Substitutions in a nanobody against an RNA-binding S4 domain protein

The nanobody covers a patch of strands and adjoining loops on an RNA-binding S4 domain-containing protein from Actinomycetota. Valine and leucine side chains lie there among acidic residues and arginines, so the surface is part nonpolar and part charged. All the structures and binding effects described here are computed, and none has been measured.

Target sequence: MATAGVRIDVWLWSVRVYRTRTVAKDACRSGKVRLDGVPAKPAQKVRAGDVVVARRGQDRLTYRVVQPISKRVGAAAASECFEDLTPAEDLAPSVSSPNVPVAAERLRGEGRPTKRDRRRISKFTGR

Starting nanobody, numbered sequentially rather than by an antibody scheme: EVQLVESGGGVVQPGGSLRLSCVASRITYPLYLMAWYRQTPGNQRDWLATITLYGRTNYADSVKGRFTVSRDNAKNTVYLQMNSLRPEDTALYYCRDDIKDYWGQGTLVTVSS

Structure prediction before any mutation:
């Protein structure tokens, strides 16, 4: 019964989204990570059932947390700690589906949020 | 592909309340993260709230404390309870599957004296 939650930067490192804890922390601080649709601070806790979006290079990964582990594991064990919900169009073409457009712009060029909200609130268009 | 249909919009006085519904059908996967957005003419769609399958919610600062998102998973329905409505809440309100990027058609809310 491990429901206390784990820092999102630690969890992302633990499941091998980011190579080091420092890179994971910096990704959160630079706005590359969302927790349940909202930009995540590095210390925010994730629990089973949470939805994490993380940008890694040109990929936008979407994972549902299954096990909020806090230690880095090998790739096979990591894959058991999340459910991969990533839409094919959010992956670079050489990874999964060629000819998939950038998913963040699926409907139209979603306008940019105002200057006031660029750091705080989830930007649903991913721009 | 999922189909999302919003309803419950209408005309209401400032200070009033409305409850919007978003019914999902043609569901082939769990709706892990659902969201409400709104749009005024000539402007971008603004995010308002998200709700996870297990009920964790998040709100934009502009609506926190006034709006409440909830869901009934047995009915595949997401709700937006809007209280203390203001004229600036007048907009077309959309439900969205925030993972697969599917949108409903929107329901119009007009707050006017």
């Amino acid at each position: 019964m491990a429901t206390a939650g784990v820092r999102i930067d630690v969890w992302l490192w633990s499941v091998r989204v980011y190579r080091t804890r420092t890179v994971a922390k910096d990704a959160c601080r630079s706005g590359k990570v969302r927790l349940d649709g909202v930009p995540a601070k590095p210390a925010q806790k994730v629990r089973a059932g949470d939805v994490v979006v993380a940008r890694r290079g040109q990929d936008r990964l979407t994972y549902r947390v299954v096990q909020p582990i806090s230690k880095r594991v090998g790739a096979a064990a990591a894959s058991e700690c999340f459910e991969d919900l990533t839409p094919a169009e959010d992956l670079a073409p050489s990874v999964s589906s060629p000819n998939v457009p950038v998913a963040a712009e699926r409907l139209r060029g979603e306008g940019r949020p105002t200057k006031r909200d660029r750091r705080r609130i989830s930007k649903f268009t991913g721009r | 592909e999922v189909q999302l249909v919003e309803s419950g919009g209408g005309v209401v006085q400032p200070g009033g309340s409305l409850r919007l519904s978003c019914v999902a059908s043609r569901i082939t996967y769990p709706l892990y993260l659902m969201a409400w957005y709104r749009q005024t003419p000539g402007n971008q769609r603004d995010w308002l709230a998200t709700i996870t399958l297990y009920g964790r919610t998040n709100y934009a600062d502009s609506v926190k404390g006034r709006f409440t998102v909830s869901r009934d998973n047995a009915k595949n329905t997401v709700y937006l309870q809007m209280n203390s409505l203001r004229p600036e809440d007048t907009a077309l309100y959309y439900c969205r599957d925030d993972i697969k990027d599917y949108w409903g058609q929107g329901t119009l809310v007009t707050v006017s004296s």

From the binder's CDR1, Tyr32 lies against target Arg64, Glu83 and Leu85, and Leu33 against Asp36 and Val51. CDR2 meets the target around Asp36 and Gly49, framework Trp47 rests on target Val38, and Ile99 of CDR3 covers target Val51, Thr62 and Leu85. Each candidate is compared with its parent, the best design so far.

The first candidate, Leu33→Val in CDR1, ranks far lower. Leucine reaches target Asp36 and Val51, whereas the valine variant has no reliable placement on the target. The shorter side chain may leave a gap.

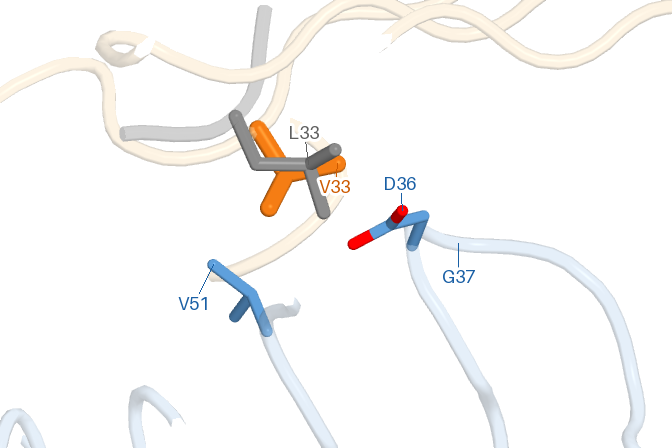
Leu33→Val near target Asp36, Gly37 and Val51, with the old side chain gray, the new one orange and target residues blue. The close-ups each come from a single predicted structure, whose polar contacts are dashed; the text counts only contacts that most of the models share.

Tyr54→Phe with Arg56→Gln, both in CDR2, comes out far behind in the prediction. In the parent, Tyr54 touches target Gly49, and Arg56 forms salt bridges with Asp36 and Asp50. The pair removes a hydroxyl and a positive charge, and no convincing complex emerges; either loss could be responsible.

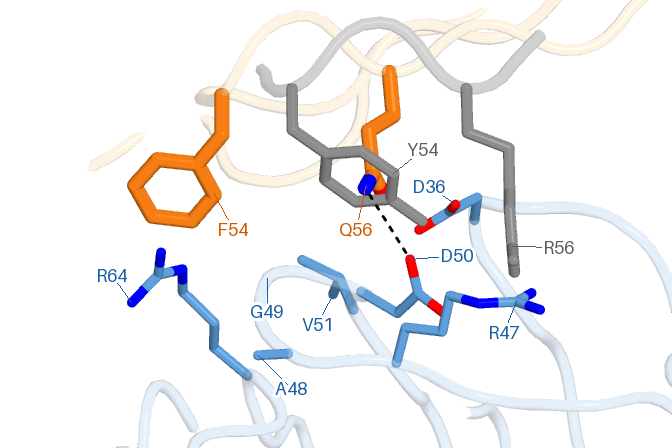
Tyr54→Phe and Arg56→Gln near target Asp36, Arg47, Gly49 and Asp50.

Tyr54→Asp ranks higher and becomes the parent. The ring's contact with target Gly49 goes, and the aspartate finds no lasting partner. The binder shifts, so that its Arg56 hydrogen-bonds to the Gly49 backbone while its Leu33 leaves target Val51. The benefit may come from this repositioning.

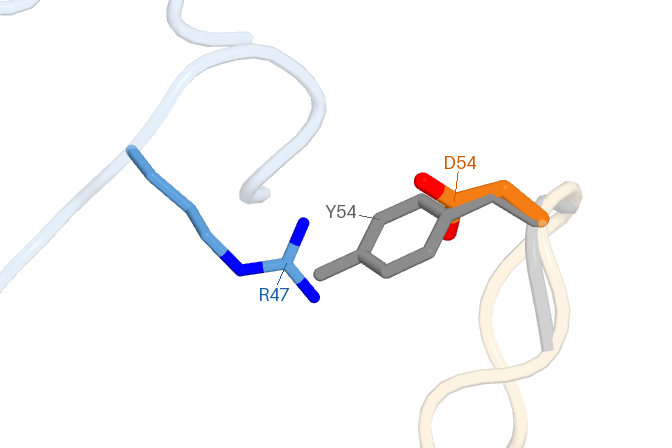
Tyr54→Asp near target Arg47, with the old binder laid onto the new pose.

Thr50→Asp in CDR2 is expected to hurt badly. Threonine hydrogen-bonds to the backbone of target Asp36, and the variant cannot be placed with confidence. Aspartate probably forfeits that bond while bringing a negative charge up to an acidic residue.

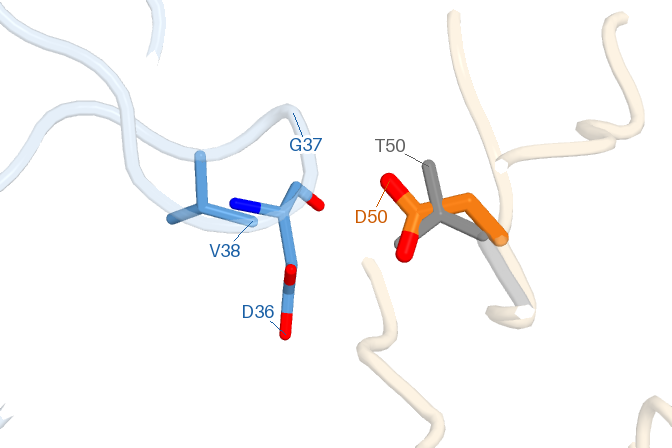
Thr50→Asp overlaid on the parent's pose, near target Asp36, Gly37 and Val38.

With Leu53→Tyr in CDR2 and Asp98→Glu in CDR3, predicted affinity is higher, and both are carried forward. Neither position holds a steady target contact before or after, but the binder moves. Its Leu33 regains target Val51 and its Asp54 forms a salt bridge with Arg64, while its Arg56 loses the bridge to Asp36. The effect looks indirect and cannot be assigned to either substitution.

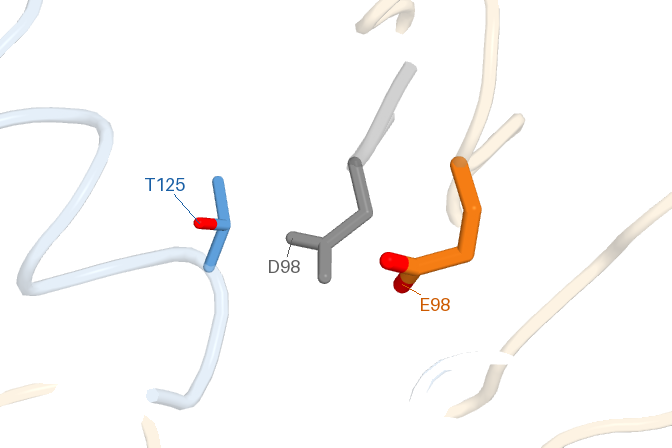
Asp98→Glu, shown with target Thr125.

Leu33→Val, made on this new parent, ranks far lower. Leucine's packing against target Asp36 and Val51 again gives way to an uncertain binding mode, suggesting that valine fits poorly in either background.

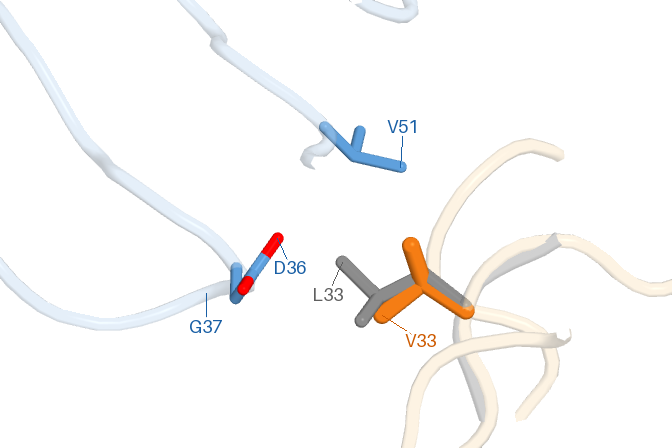
Leu33→Val overlaid on the parent's pose, near target Asp36, Gly37 and Val51.

Asp101→Asn in CDR3 is expected to give a weaker binder. The aspartate has no steady partner, the asparagine only grazes target Asp90, and a shift restores the salt bridge from binder Arg56 to target Asp36. These contacts do not explain the decline.

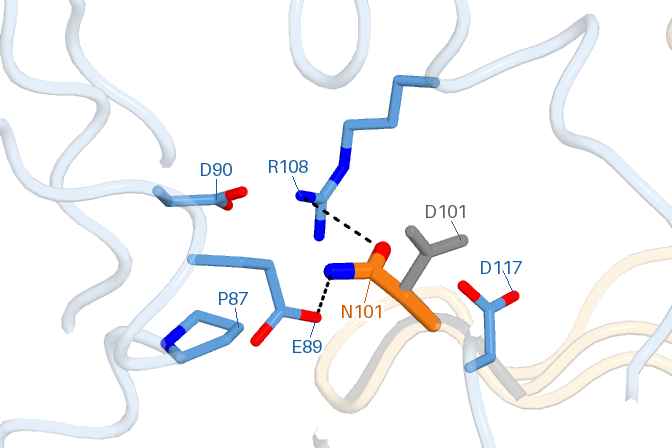
Asp101→Asn near target Pro87, Glu89 and Asp90, with the old binder laid onto the new pose.

Tyr32→Pro in CDR1 falls far behind in the prediction. Tyrosine spreads over target Arg64, Glu83 and Leu85 and hydrogen-bonds to Glu83. Proline has neither the reach nor the hydroxyl and may also distort the loop, which could be why no settled complex appears.

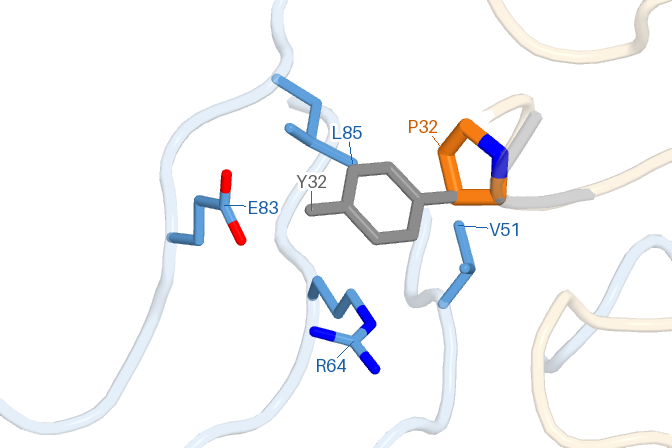
Tyr32→Pro overlaid on the parent's pose, near target Arg64, Glu83 and Leu85.

For Asn58→Ser in CDR2, predicted affinity is much lower. Asparagine sits against target Val38, which the shorter serine hardly reaches. As the binder shifts, its Tyr32 stops packing against target Glu83 and its Thr50 loses the bond to the Asp36 backbone. Asn58 may therefore help seat the wider interface.

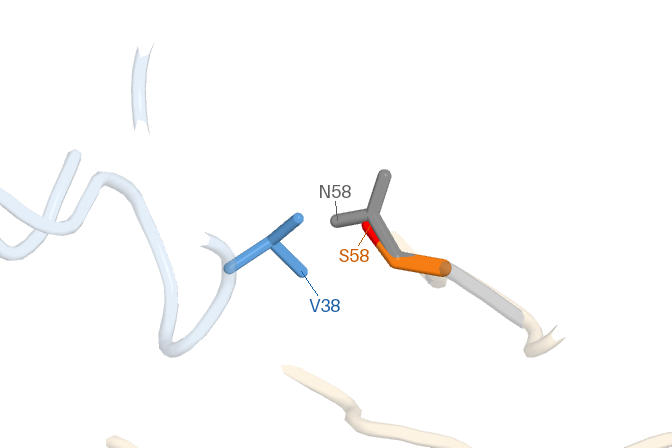
Asn58→Ser near target Val38, with the old binder laid onto the new pose.

Leu33→Ile ranks far below the parent. Isoleucine matches leucine in size and is similarly nonpolar, yet yields no trustworthy complex. Like valine, it branches next to the backbone, a shape that may not suit the space beside target Asp36 and Val51.

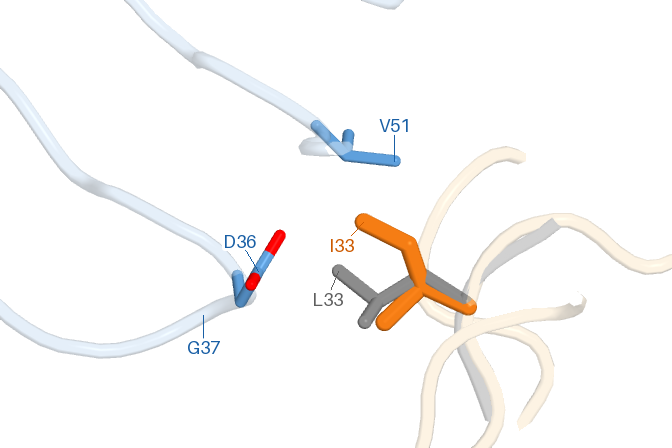
Leu33→Ile overlaid on the parent's pose, near target Asp36, Gly37 and Val51.

Combining Tyr32→Leu with Asp54→Tyr is expected to make a much weaker binder. This removes both the tyrosine that bonds to target Glu83 and the charge that pairs with target Arg64. The binder's position becomes uncertain, and the two effects cannot be separated.

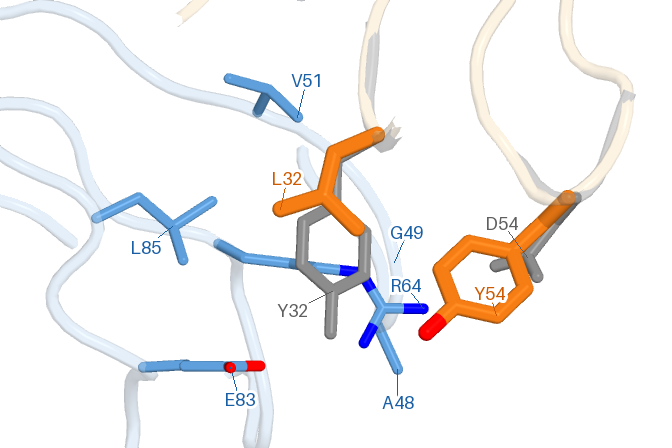
Tyr32→Leu and Asp54→Tyr overlaid on the parent's pose, near target Gly49, Arg64, Glu83 and Leu85.

Leu33→Gln comes out far behind in the prediction. Glutamine is long enough, but offers a polar amide where leucine meets target Val51 and Asp36, and no dependable pose results. Taken with valine and isoleucine, this suggests that the site needs leucine's shape as well as its nonpolar character.

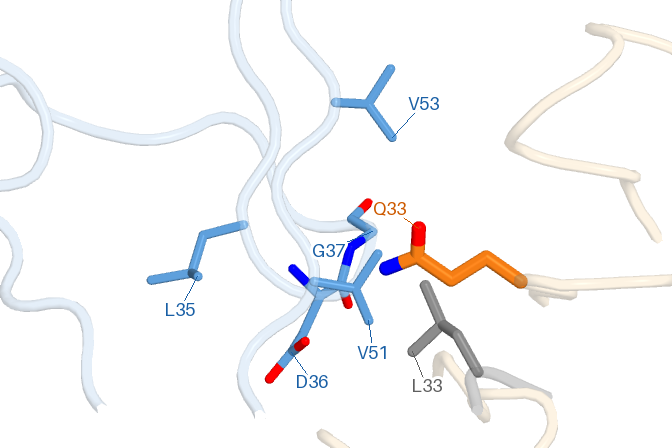
Leu33→Gln near target Leu35, Asp36, Val51 and Val53.

Tyr32→Asn ranks much lower. Asparagine still touches target Leu85 and hydrogen-bonds to Arg64, but gives up Glu83. In the shifted complex, binder Leu33 and Ile99 both leave target Val51, and binder Asp54 loses its salt bridge. New contacts from binder Arg56 to target Asp36 and from Ile99 to target Pro87 apparently do not compensate.

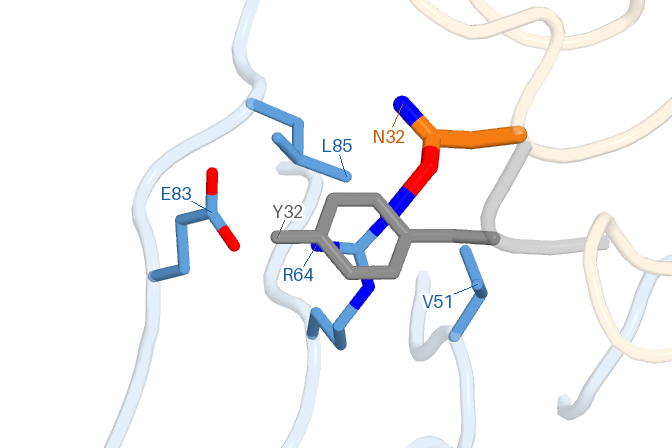
Tyr32→Asn near target Val51, Arg64, Glu83 and Leu85.

Together, Asp54→Gly and Glu98→Leu are expected to hurt greatly. Glycine cannot keep the salt bridge to target Arg64, while leucine replaces a glutamate with no steady target contact. The lost bridge is a plausible cause, but with two changes and no reliable complex, that remains a guess.

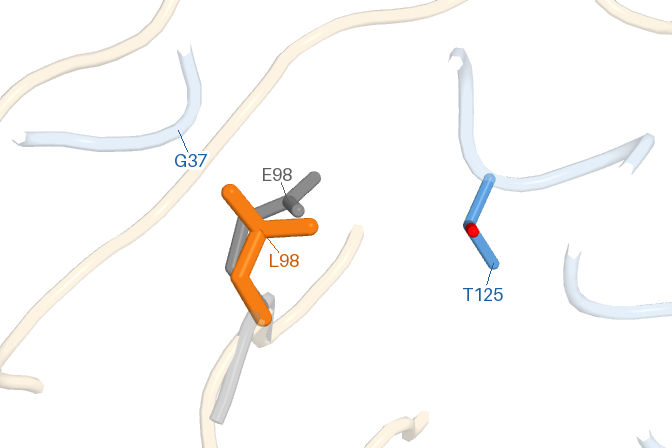
Glu98→Leu overlaid on the parent's pose, with target Gly37 and Thr125.

Arg56→His in CDR2 comes out ahead in the prediction and becomes the parent. Arginine's salt bridge to target Asp50 is replaced, in a shifted pose, by hydrogen bonds to Arg47 and Asp50 and packing against Arg47 and Gly49. A compact, largely neutral ring that can both donate and accept hydrogen bonds probably suits this mix of charges better than another positive side chain does.

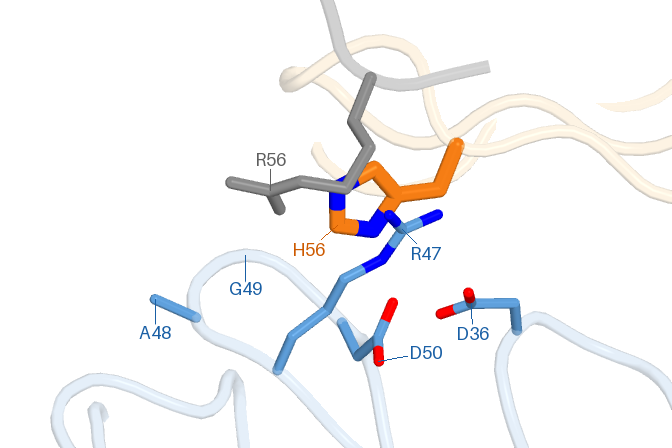
Arg56→His near target Arg47, Gly49 and Asp50.

Predicted affinity is far lower for Asp54→Tyr with Glu98→Ser. In this parent, Asp54 lies against target Gly49 as well as pairing with Arg64, and Glu98 still has no steady partner. The variant has no well-defined pose. Exchanging charge for bulk at position 54 may be why, though the serine could contribute.

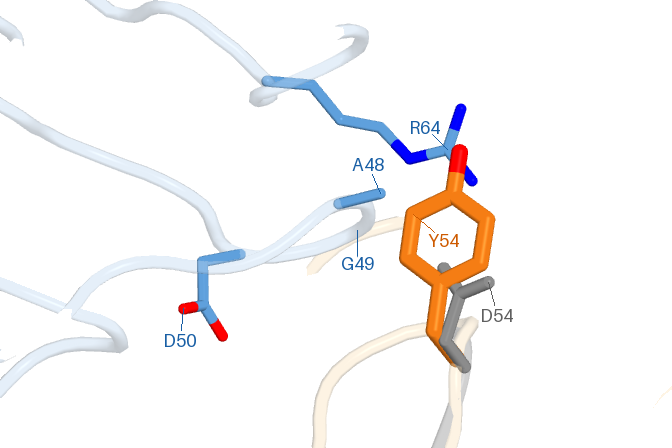
Asp54→Tyr overlaid on the parent's pose, near target Gly49, Asp50 and Arg64.

Asp54→Gly alone ranks far lower. The contacts with target Gly49 and Arg64 disappear, and as the binder moves, its His56 loses the hydrogen bond to Arg47 and the packing against Gly49. The aspartate thus seems to support its neighbor as well as making its own salt bridge.

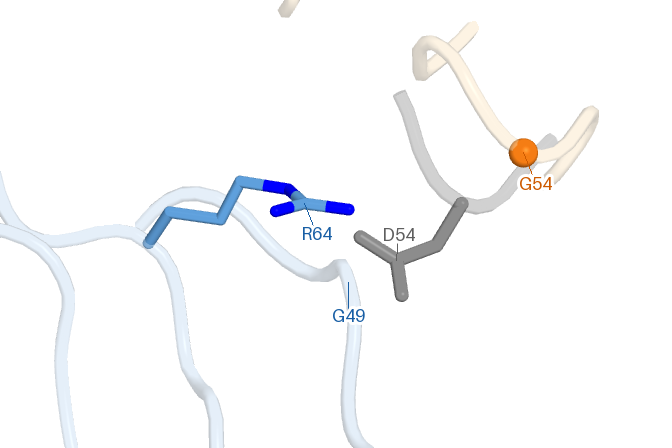
Asp54→Gly near target Gly49 and Arg64.

The best design carries Leu53→Tyr, Tyr54→Asp, Arg56→His and Asp98→Glu. It ranks far above the start and has a confidently predicted interface, although binder Arg96 lies close to the like charge of target Arg112.

Final sequence: EVQLVESGGGVVQPGGSLRLSCVASRITYPLYLMAWYRQTPGNQRDWLATITYDGHTNYADSVKGRFTVSRDNAKNTVYLQMNSLRPEDTALYYCRDEIKDYWGQGTLVTVSS

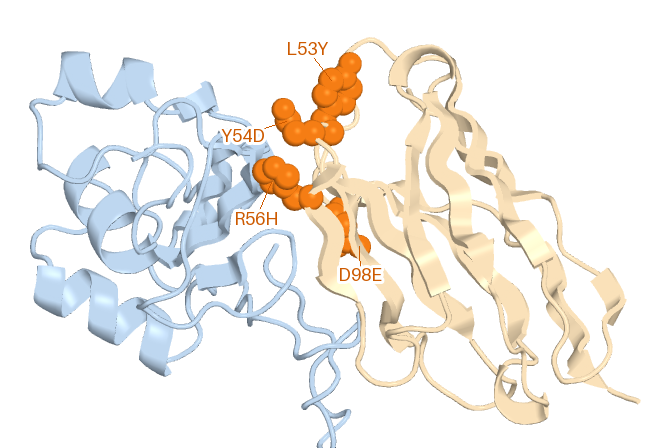
The final complex, with the target pale blue, the binder pale orange and side chains that differ from the start as orange spheres.

Against this target, the predictions favor a tyrosine at binder position 32 across target Arg64, Glu83 and Leu85, and specifically leucine at 33 against Asp36 and Val51. In CDR2 they favor Thr50 bonding to the target backbone, an acidic residue at 54 facing Arg64, histidine at 56 between Arg47 and Asp50, and Asn58 reaching Val38. Binder Tyr53 and Glu98 are supported only as a pair, while Trp47, Thr52 and Ile99 supply packing but remain untested. The changes to avoid, by these predictions, are losing the ring at 32, putting a beta-branched or polar residue at 33, adding a negative charge at 50, removing one at 54 or 101, and shortening the side chain at 58.